# A minibinder for acetoacetate decarboxylase

The target is acetoacetate decarboxylase from a Gemmatimonadota bacterium. Its site combines strands and proline-rich loops, with both nonpolar and charged side chains.

Target sequence: MPGDRGHYYFNHGLSCLFEMPTSVARRLVPSHLQPLEVQHERSVLSVTAFDFFGGDGGVFQELVLSVLVPPLVKPGDPLPKAGLYPFVVATSTEVGRREGVDRWKLPHLMQDVEVVFTEGDSQISAAASADGEPILELIATSHRFEPTELLFHAFMCDAGGSYKADLTMRGASYSEHEFERGSLVIHPHEMTDGLTRDEIADTPFREQWMKKGVEVFAPLEAI

Starting 84-residue binder: MRRFRYLLYQLAILIHSLLVSDDFEELKNDPAFRKAFKEYLEDDFELFQYLRALKFDGKSLDDAVEFIIELAEQRQKEREKEKR

The two are predicted to dock like this:
Amino acid sequence: MPGDRGHYYFNHGLSCLFEMPTSVARRLVPSHLQPLEVQHERSVLSVTAFDFFGGDGGVFQELVLSVLVPPLVKPGDPLPKAGLYPFVVATSTEVGRREGVDRWKLPHLMQDVEVVFTEGDSQISAAASADGEPILELIATSHRFEPTELLFHAFMCDAGGSYKADLTMRGASYSEHEFERGSLVIHPHEMTDGLTRDEIADTPFREQWMKKGVEVFAPLEAI
Amino acid sequence: MRRFRYLLYQLAILIHSLLVSDDFEELKNDPAFRKAFKEYLEDDFELFQYLRALKFDGKSLDDAVEFIIELAEQRQKEREKEKR
């Protein structure tokens, strides 16, 4: 595997967190990982979208659905904000797909998703579709933006094993949770298979809208 | 209510991180880990203020770290009972 970090530059990185039943999360996560439970039988779905304008995958859009899992904590290491298991990924280009699959072992479903970001006065929306069929719409609230750096652990697996990457996101972001009014609309689609509208909260409990940022993947570590 | 859910989520991450560690006793007492824990709480002002309002009027970040570690210990004992 490459020994270098991966850098993916975006104009918009939108990521929102939604409560989901742990039983639903369990079906989406491999057996060696446990879904994070914020309360009894309540786990977390992450819906994330990017419009990359440069970096190691070039110019492309990406939609990622993840279940939150506990991160791996070691003495002396910074504490991440979360662990993420991406259970399905879609990109707008084959180059973007191959970058994720070959380098990071991401579970890519398709290479023809389109994500349209629309910035309004008080909100931003991301509408994802493939071949004219809607997949989902994500809305987040406009906030004040300040330089921010967030650390996550991303977990991936393939037939050969299980892996973790340190995932750092840097960009302009600031969330004020008391005023967040975001939403999620899920449409029937192959990418949303296993998610049902009546089981997933349609109002996020956390919104993250990062502007002019970079996503940095550290090399995969076998676990 | 969103603030409460968000803080509950952050606490769950910290507690679960300790519970999945094979070296829980060593990790909880490690000065480097406790330093990183304090930095995490400093960076999340809302979580720290919430913890102070609950239990720690006039208390330090060190007290908040200790409280969360105690919660993780209680949860670990409960998990060990469930495995029996």

All structures and binding outcomes here are computed, not measured. Each design is compared with the baseline, the best binder so far.

## Helix 1 and its neighbors

Q: Would p.Ile13Ala, p.Leu27Asn and p.Ala32Glu be a step backward?

A: Yes, predicted binding worsens greatly. Binder Ile13 originally rests against target Leu36 and Ala82, and binder Leu27 against target Val73, Lys74 and Pro75, while binder Ala32 grazes target Gly76. Losing nonpolar surface may hurt, but the variant cannot be placed reliably enough to tell.

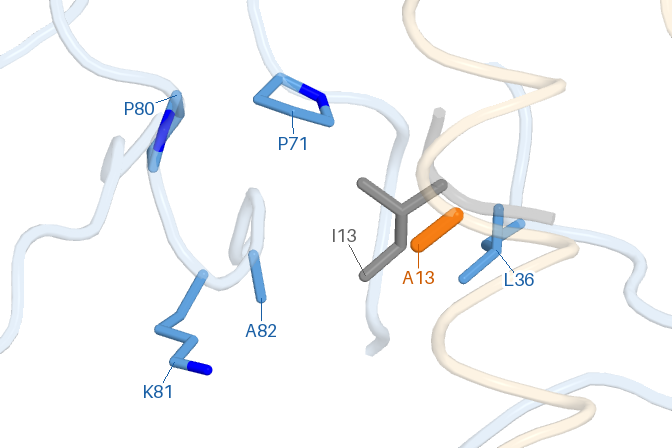
The p.Ile13Ala edit near target Leu36 and Ala82, with the old side chain gray, the new one orange and target residues blue. Throughout, dashed lines are the polar contacts of just the one model drawn; only those that persist from model to model count as bonds in the text.

Q: If I introduce p.Ile13Thr and p.Ala36Ser, does binding go down?

A: No, predicted binding goes up, making this the baseline. Binder residue 13 trades target Leu36 and Ala82 for Pro71, while binder Ser36 and Tyr9 gain hydrogen bonds to the target backbone at Asp77 and Lys81, respectively. Threonine keeps isoleucine's branching with less bulk, and serine adds a hydroxyl; either could help.

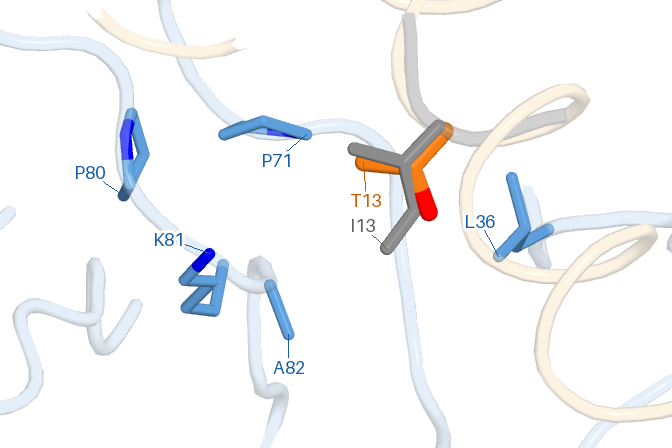
The p.Ile13Thr edit near target Leu36, Pro71 and Ala82.

Q: Do p.Tyr9Phe, p.Ala12Ile and p.Thr13Pro render the binder less effective?

A: Yes, far less effective in the prediction, with no dependable bound structure. Binder residue 9, previously hydrogen-bonded to target Lys81, loses its hydroxyl, and residue 12 grows beside target Val38. Proline, replacing the threonine against target Pro71, may distort helix 1, though its effect is not isolated.

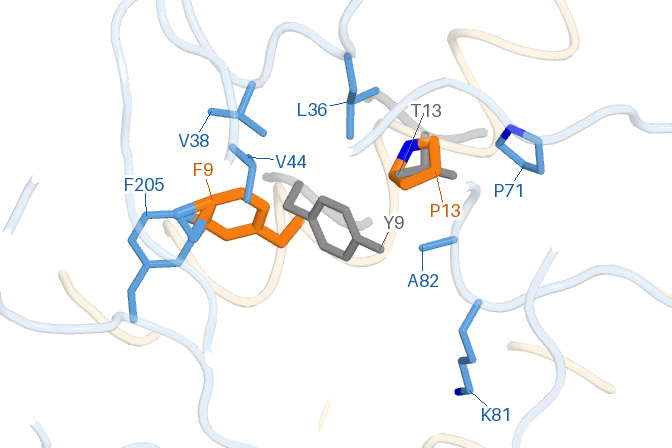
The p.Tyr9Phe and p.Thr13Pro edits near target Val38, Pro71 and Lys81.

Q: Should p.Tyr9Leu with p.Ser36Lys be avoided?

A: Yes, computed binding drops. Binder Leu9 keeps target Val38, Leu68 and Phe205 but loses Leu36 and the Lys81 hydrogen bond. Binder Lys36 touches target Leu79 instead of bonding to Asp77. Either loss could contribute.

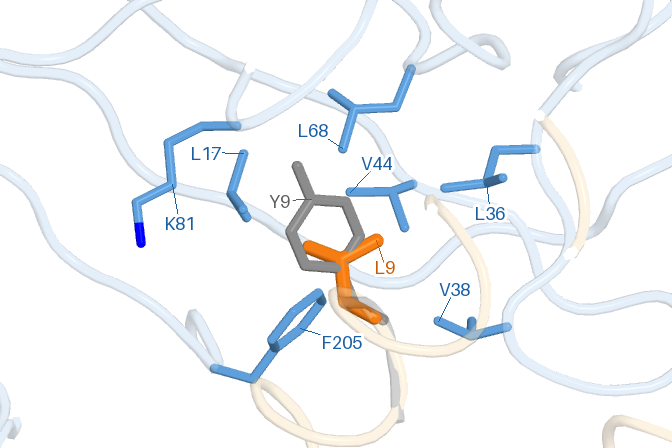
The p.Tyr9Leu edit near target Val38, Leu68 and Phe205.

Q: Should I expect p.Leu8Ile and p.Ser17Thr to boost binding?

A: No, expect little change. Binder Ile8 sits more closely against target Val38 and Gln39, and binder Thr17 reaches target Val73 and Leu79 as well as Pro71. Losses elsewhere, including the hydrogen bond to target Asp77, may offset these gains.

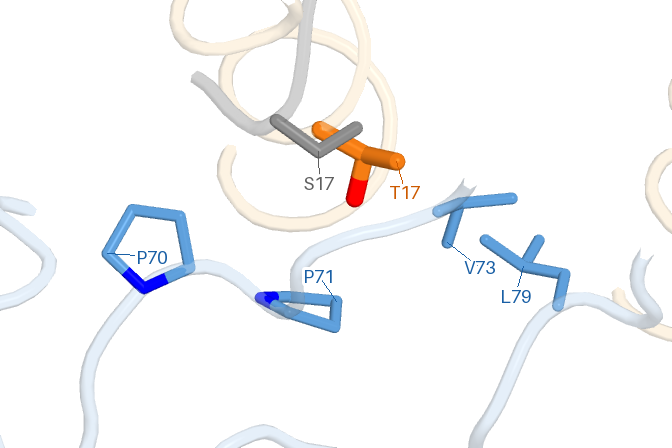
The p.Ser17Thr edit near target Pro71, Val73 and Leu79.

Q: Claim: the p.Ala12Gln and p.His16Gln variant binds better than the baseline. Agree or disagree?

A: Agree, it is predicted to bind better, and both edits carry forward. Binder Gln12 reaches target Val38, which alanine only grazes. Binder Gln16 keeps histidine's contacts with target Leu36 and Pro70 and adds a hydrogen bond to the Glu37 backbone. Glutamine's reach and amide group plausibly suit this loop.

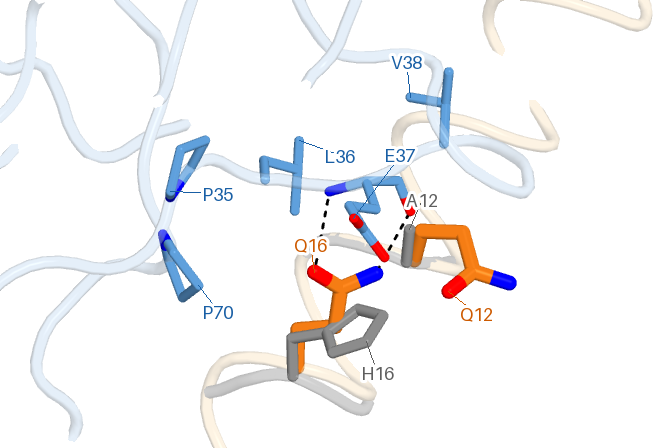
The p.Ala12Gln and p.His16Gln edits near target Leu36, Glu37 and Val38.

## The proline-rich loop and the interface rim

Q: Would p.Leu27Phe and p.Phe37Tyr be a step backward?

A: No, the prediction is more like standing still. Binder Phe27 keeps target Pro75 but loses Lys74, while binder residue 37 stays against target Leu79. Added contacts elsewhere with target Pro75 bring no evident net benefit.

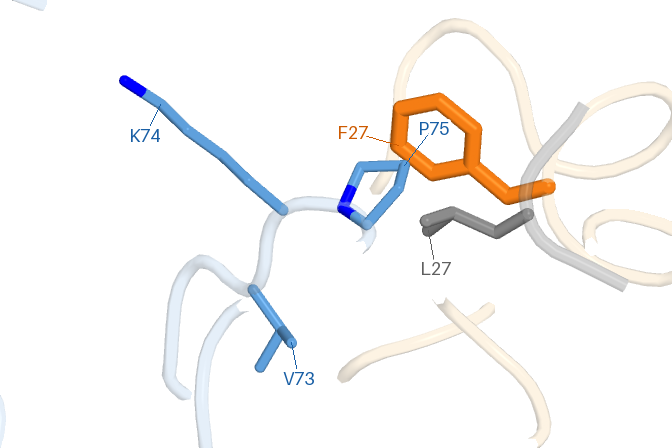
The p.Leu27Phe edit near target Val73, Lys74 and Pro75.

Q: If I introduce p.Met1Ser and p.Leu8Gln, does binding go down?

A: No, modelled binding goes up, giving a new baseline. Binder residue 1 has no lasting target contact in either form, and residue 8 gives up target Gln39. The contacts do not explain the gain; polar side chains may simply suit these positions.

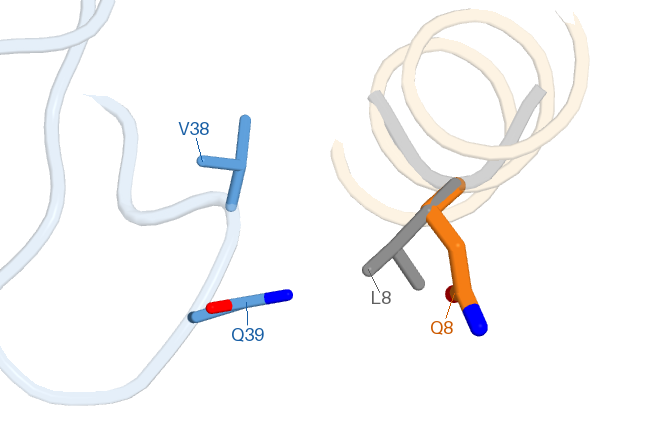
The p.Leu8Gln edit near target Val38 and Gln39.

Q: Do p.Gln10Leu and p.Phe37Asn render the binder less effective?

A: No, it is predicted to be about equally effective. Binder residue 10 loses a marginal contact with target Lys81, and binder residue 37 leaves target Leu79. New hydrogen bonds from binder Tyr40 to the target backbone at Leu79 and Pro80 may compensate.

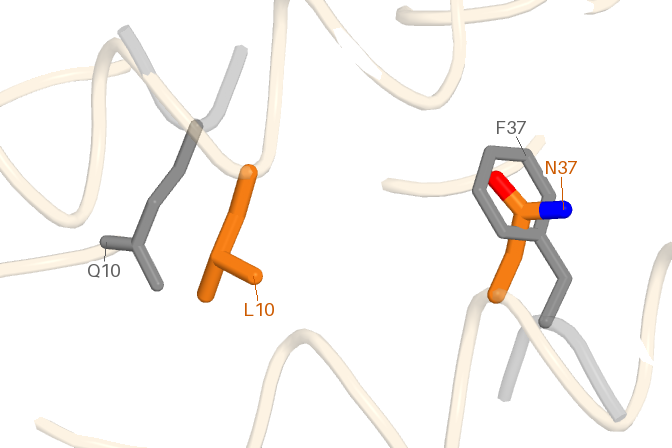
The p.Gln10Leu and p.Phe37Asn edits, with the old binder overlaid on the new pose and no target residue near enough to draw.

Q: Should p.Leu27Phe with p.Tyr40Arg be avoided?

A: Not necessarily; the computed effect is neutral. Binder Phe27 touches target Val73 in addition to Lys74 and Pro75. Binder Arg40 keeps tyrosine's contacts with target Leu79 and Lys81, but its positive charge near that lysine may cancel any gain.

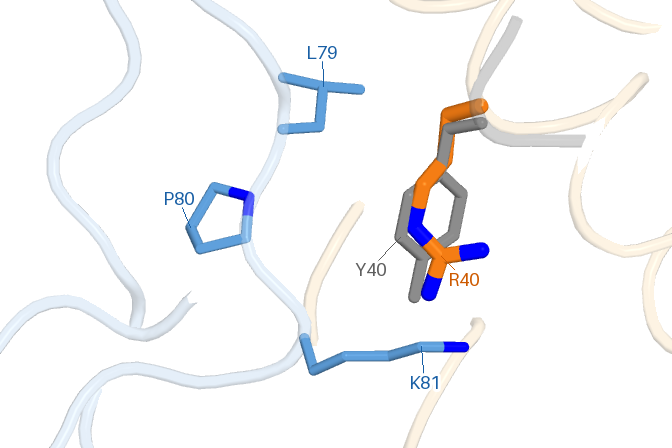
The p.Tyr40Arg edit near target Leu79, Pro80 and Lys81.

## Helix 1, from target Phe205 to Pro71

Q: Should I expect p.Arg2Ser and p.Tyr6Phe to boost binding?

A: No, expect about the same. Binder Ser2 retains target Phe205 but loses the Glu207 salt bridge and hydrogen bonds to the Glu180 and Pro204 backbones. Binder Phe6 still lies against target Phe205 and Arg206. Both the arginine's polar links and the tyrosine's hydroxyl appear dispensable.

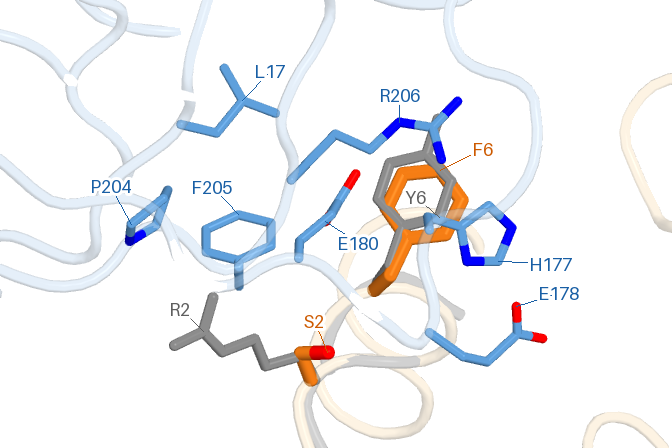
The p.Arg2Ser and p.Tyr6Phe edits near target Glu180, Phe205 and Arg206.

Q: Claim: combining p.Tyr6Val, p.Thr13Gln and p.Tyr40Trp beats the baseline. Agree or disagree?

A: Disagree; predicted binding is much worse. Binder Val6 keeps target Phe205 but loses Arg206. Binder Gln13 exchanges target Pro71 for Leu36, Ala82 and a hydrogen bond to the Lys81 backbone. Binder Trp40 keeps its neighbors and bonds to the backbone of target Pro80. Valine may be too short here, but the contacts leave the cause unsettled.

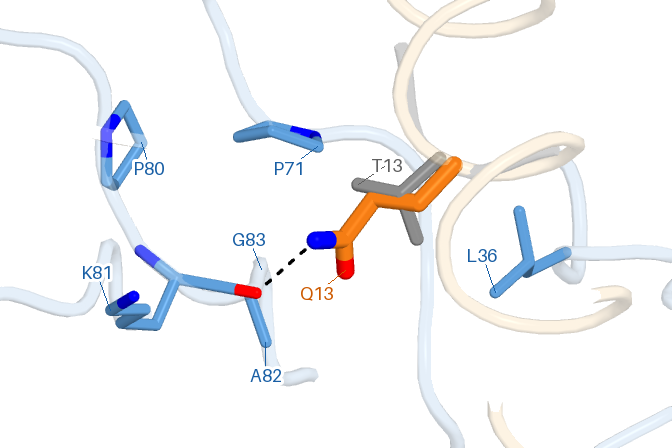
The p.Thr13Gln edit near target Leu36, Lys81 and Ala82.

Q: Would p.Phe4Met, p.Tyr9Val and p.Phe37Leu be a step backward?

A: No, a predicted step forward, and all three join the baseline. Binder Val9 keeps target Val38 and Phe205 but gives up Leu17, Leu36, Leu68 and the Lys81 hydrogen bond. Binder Tyr6 now reaches target Leu17, binder Leu37 retains target Leu79, and binder residue 4 still has no stable contact. The helix may seat better, though contacts alone do not explain the gain.

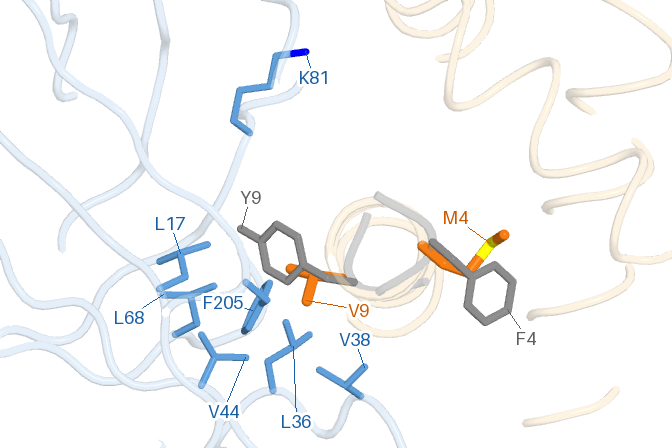
The p.Phe4Met and p.Tyr9Val edits, with target Leu17, Val38 and Phe205.

Q: If I introduce p.Tyr6Trp and p.Lys81Arg into the binder, does binding go down?

A: No, modelled binding holds steady. Binder Trp6 meets target Leu17, Phe205 and Arg206 just as tyrosine does, so the larger ring seems to add little. Binder residue 81 stays off the interface.

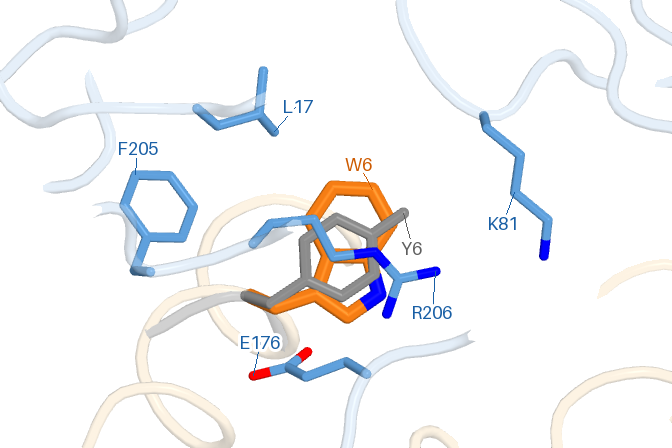
The p.Tyr6Trp edit near target Leu17, Phe205 and Arg206.

Q: Do p.Thr13Glu and p.Ser17Trp render the binder less effective?

A: Yes, predicted binding falls sharply, and no trustworthy placement emerges. Both original binder residues touch target Pro71, and the serine also meets target Val73. Tryptophan may crowd this loop, or glutamate's charge may be poorly accommodated.

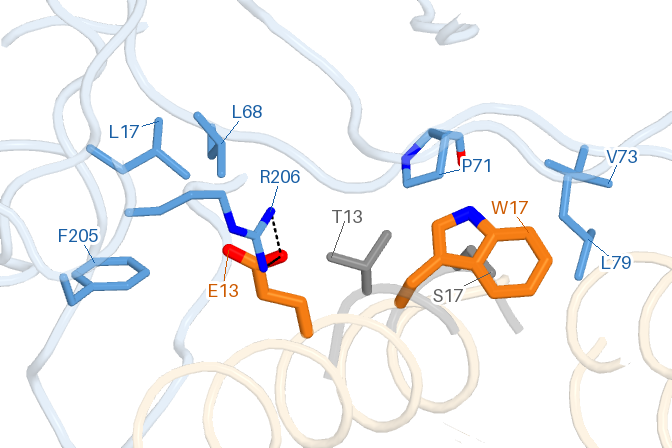
The p.Thr13Glu and p.Ser17Trp edits, with target Pro71, Val73 and Leu79.

Q: Should p.Gln12Ala with p.Thr13Glu be avoided?

A: Not necessarily; the pair is predicted to be neutral. Binder residue 12 shifts from target Val38 to Leu36. Binder Glu13 keeps target Pro71 and adds Leu36, Ala82 and a hydrogen bond to the Gly83 backbone. Glutamate can apparently fit, making tryptophan the likelier problem in the previous design.

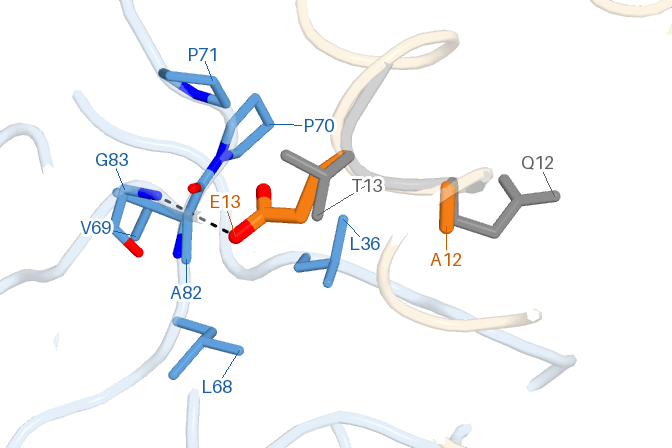
The p.Gln12Ala and p.Thr13Glu edits near target Leu36, Pro71 and Gly83.

## The flanks of the interface

Q: Should I expect p.Arg5Thr and p.Tyr6Met to boost binding?

A: No, expect no real change. Binder Thr5 loses the salt bridge to target Glu19 but also removes a like charge beside target Arg42. Binder Met6 keeps target Leu17 and Arg206 while losing Phe205. A new hydrogen bond from binder Met4's backbone to target Glu19 may help balance the losses.

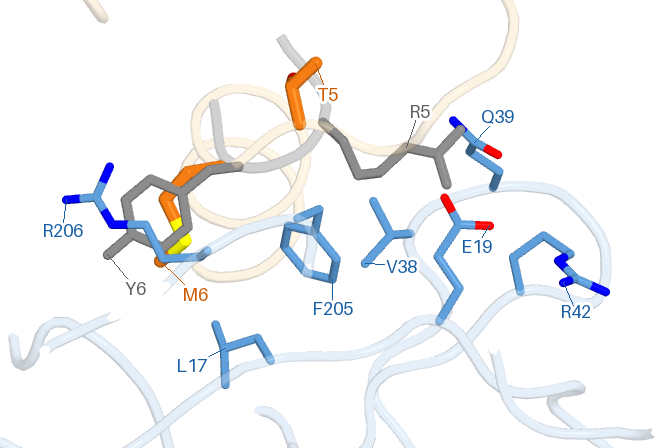
The p.Arg5Thr and p.Tyr6Met edits near target Glu19, Arg42 and Arg206.

Q: Claim: the p.Leu27Ile and p.Asp30Gln variant binds better than the baseline. Agree or disagree?

A: Disagree; computed binding is about equal. Binder Ile27 preserves contact with target Val73 and Pro75, and binder Gln30 still touches that proline, suggesting a tolerant edge.

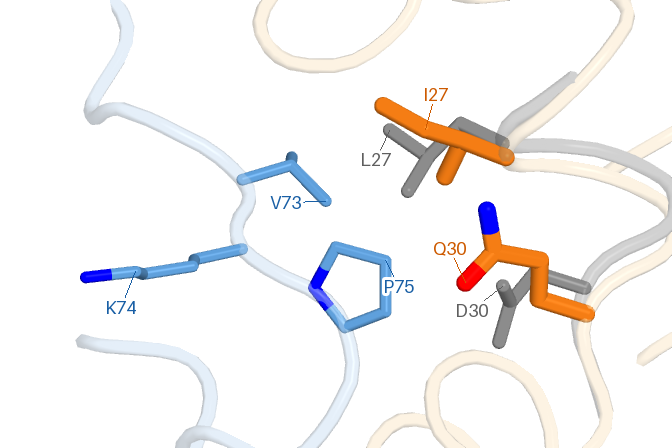
The p.Leu27Ile and p.Asp30Gln edits near target Val73 and Pro75.

## The whole interface

The best design, predicted to bind far better than the start, carries p.Met1Ser, p.Phe4Met, p.Leu8Gln, p.Tyr9Val, p.Ala12Gln, p.Ile13Thr, p.His16Gln, p.Ala36Ser and p.Phe37Leu.

Its sequence: SRRMRYLQVQLQTLIQSLLVSDDFEELKNDPAFRKSLKEYLEDDFELFQYLRALKFDGKSLDDAVEFIIELAEQRQKEREKEKR

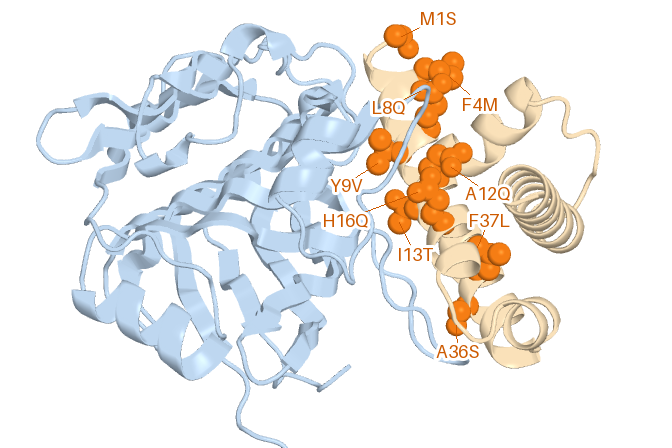
The final complex, with the target pale blue, the binder pale orange and side chains that differ from the start as orange spheres.

Because the edits come in groups, preferences at single positions are inferences. On binder helix 1, the predictions favor an aromatic or long nonpolar residue at 6, against target Leu17 and Arg206, and valine at 9, against target Val38 and Phe205. They also favor threonine at 13 and a small residue at 17 beside target Pro71, glutamines at 12 and 16 along target Leu36 to Val38, and polar residues at 1 and 8.

Along the target's Val73 to Lys81 loop, the predictions favor a nonpolar residue at binder position 27 and serine at 36, bonded to the backbone of target Asp77. Binder Phe33 and Tyr40 also cover this loop, while position 37 accepts varied side chains.

The predictions argue against the combinations that put proline in helix 1, tryptophan at 17, valine at 6 with glutamine at 13 and tryptophan at 40, or leucine at 9 with lysine at 36, and against stripping nonpolar surface from 13 and 27 together.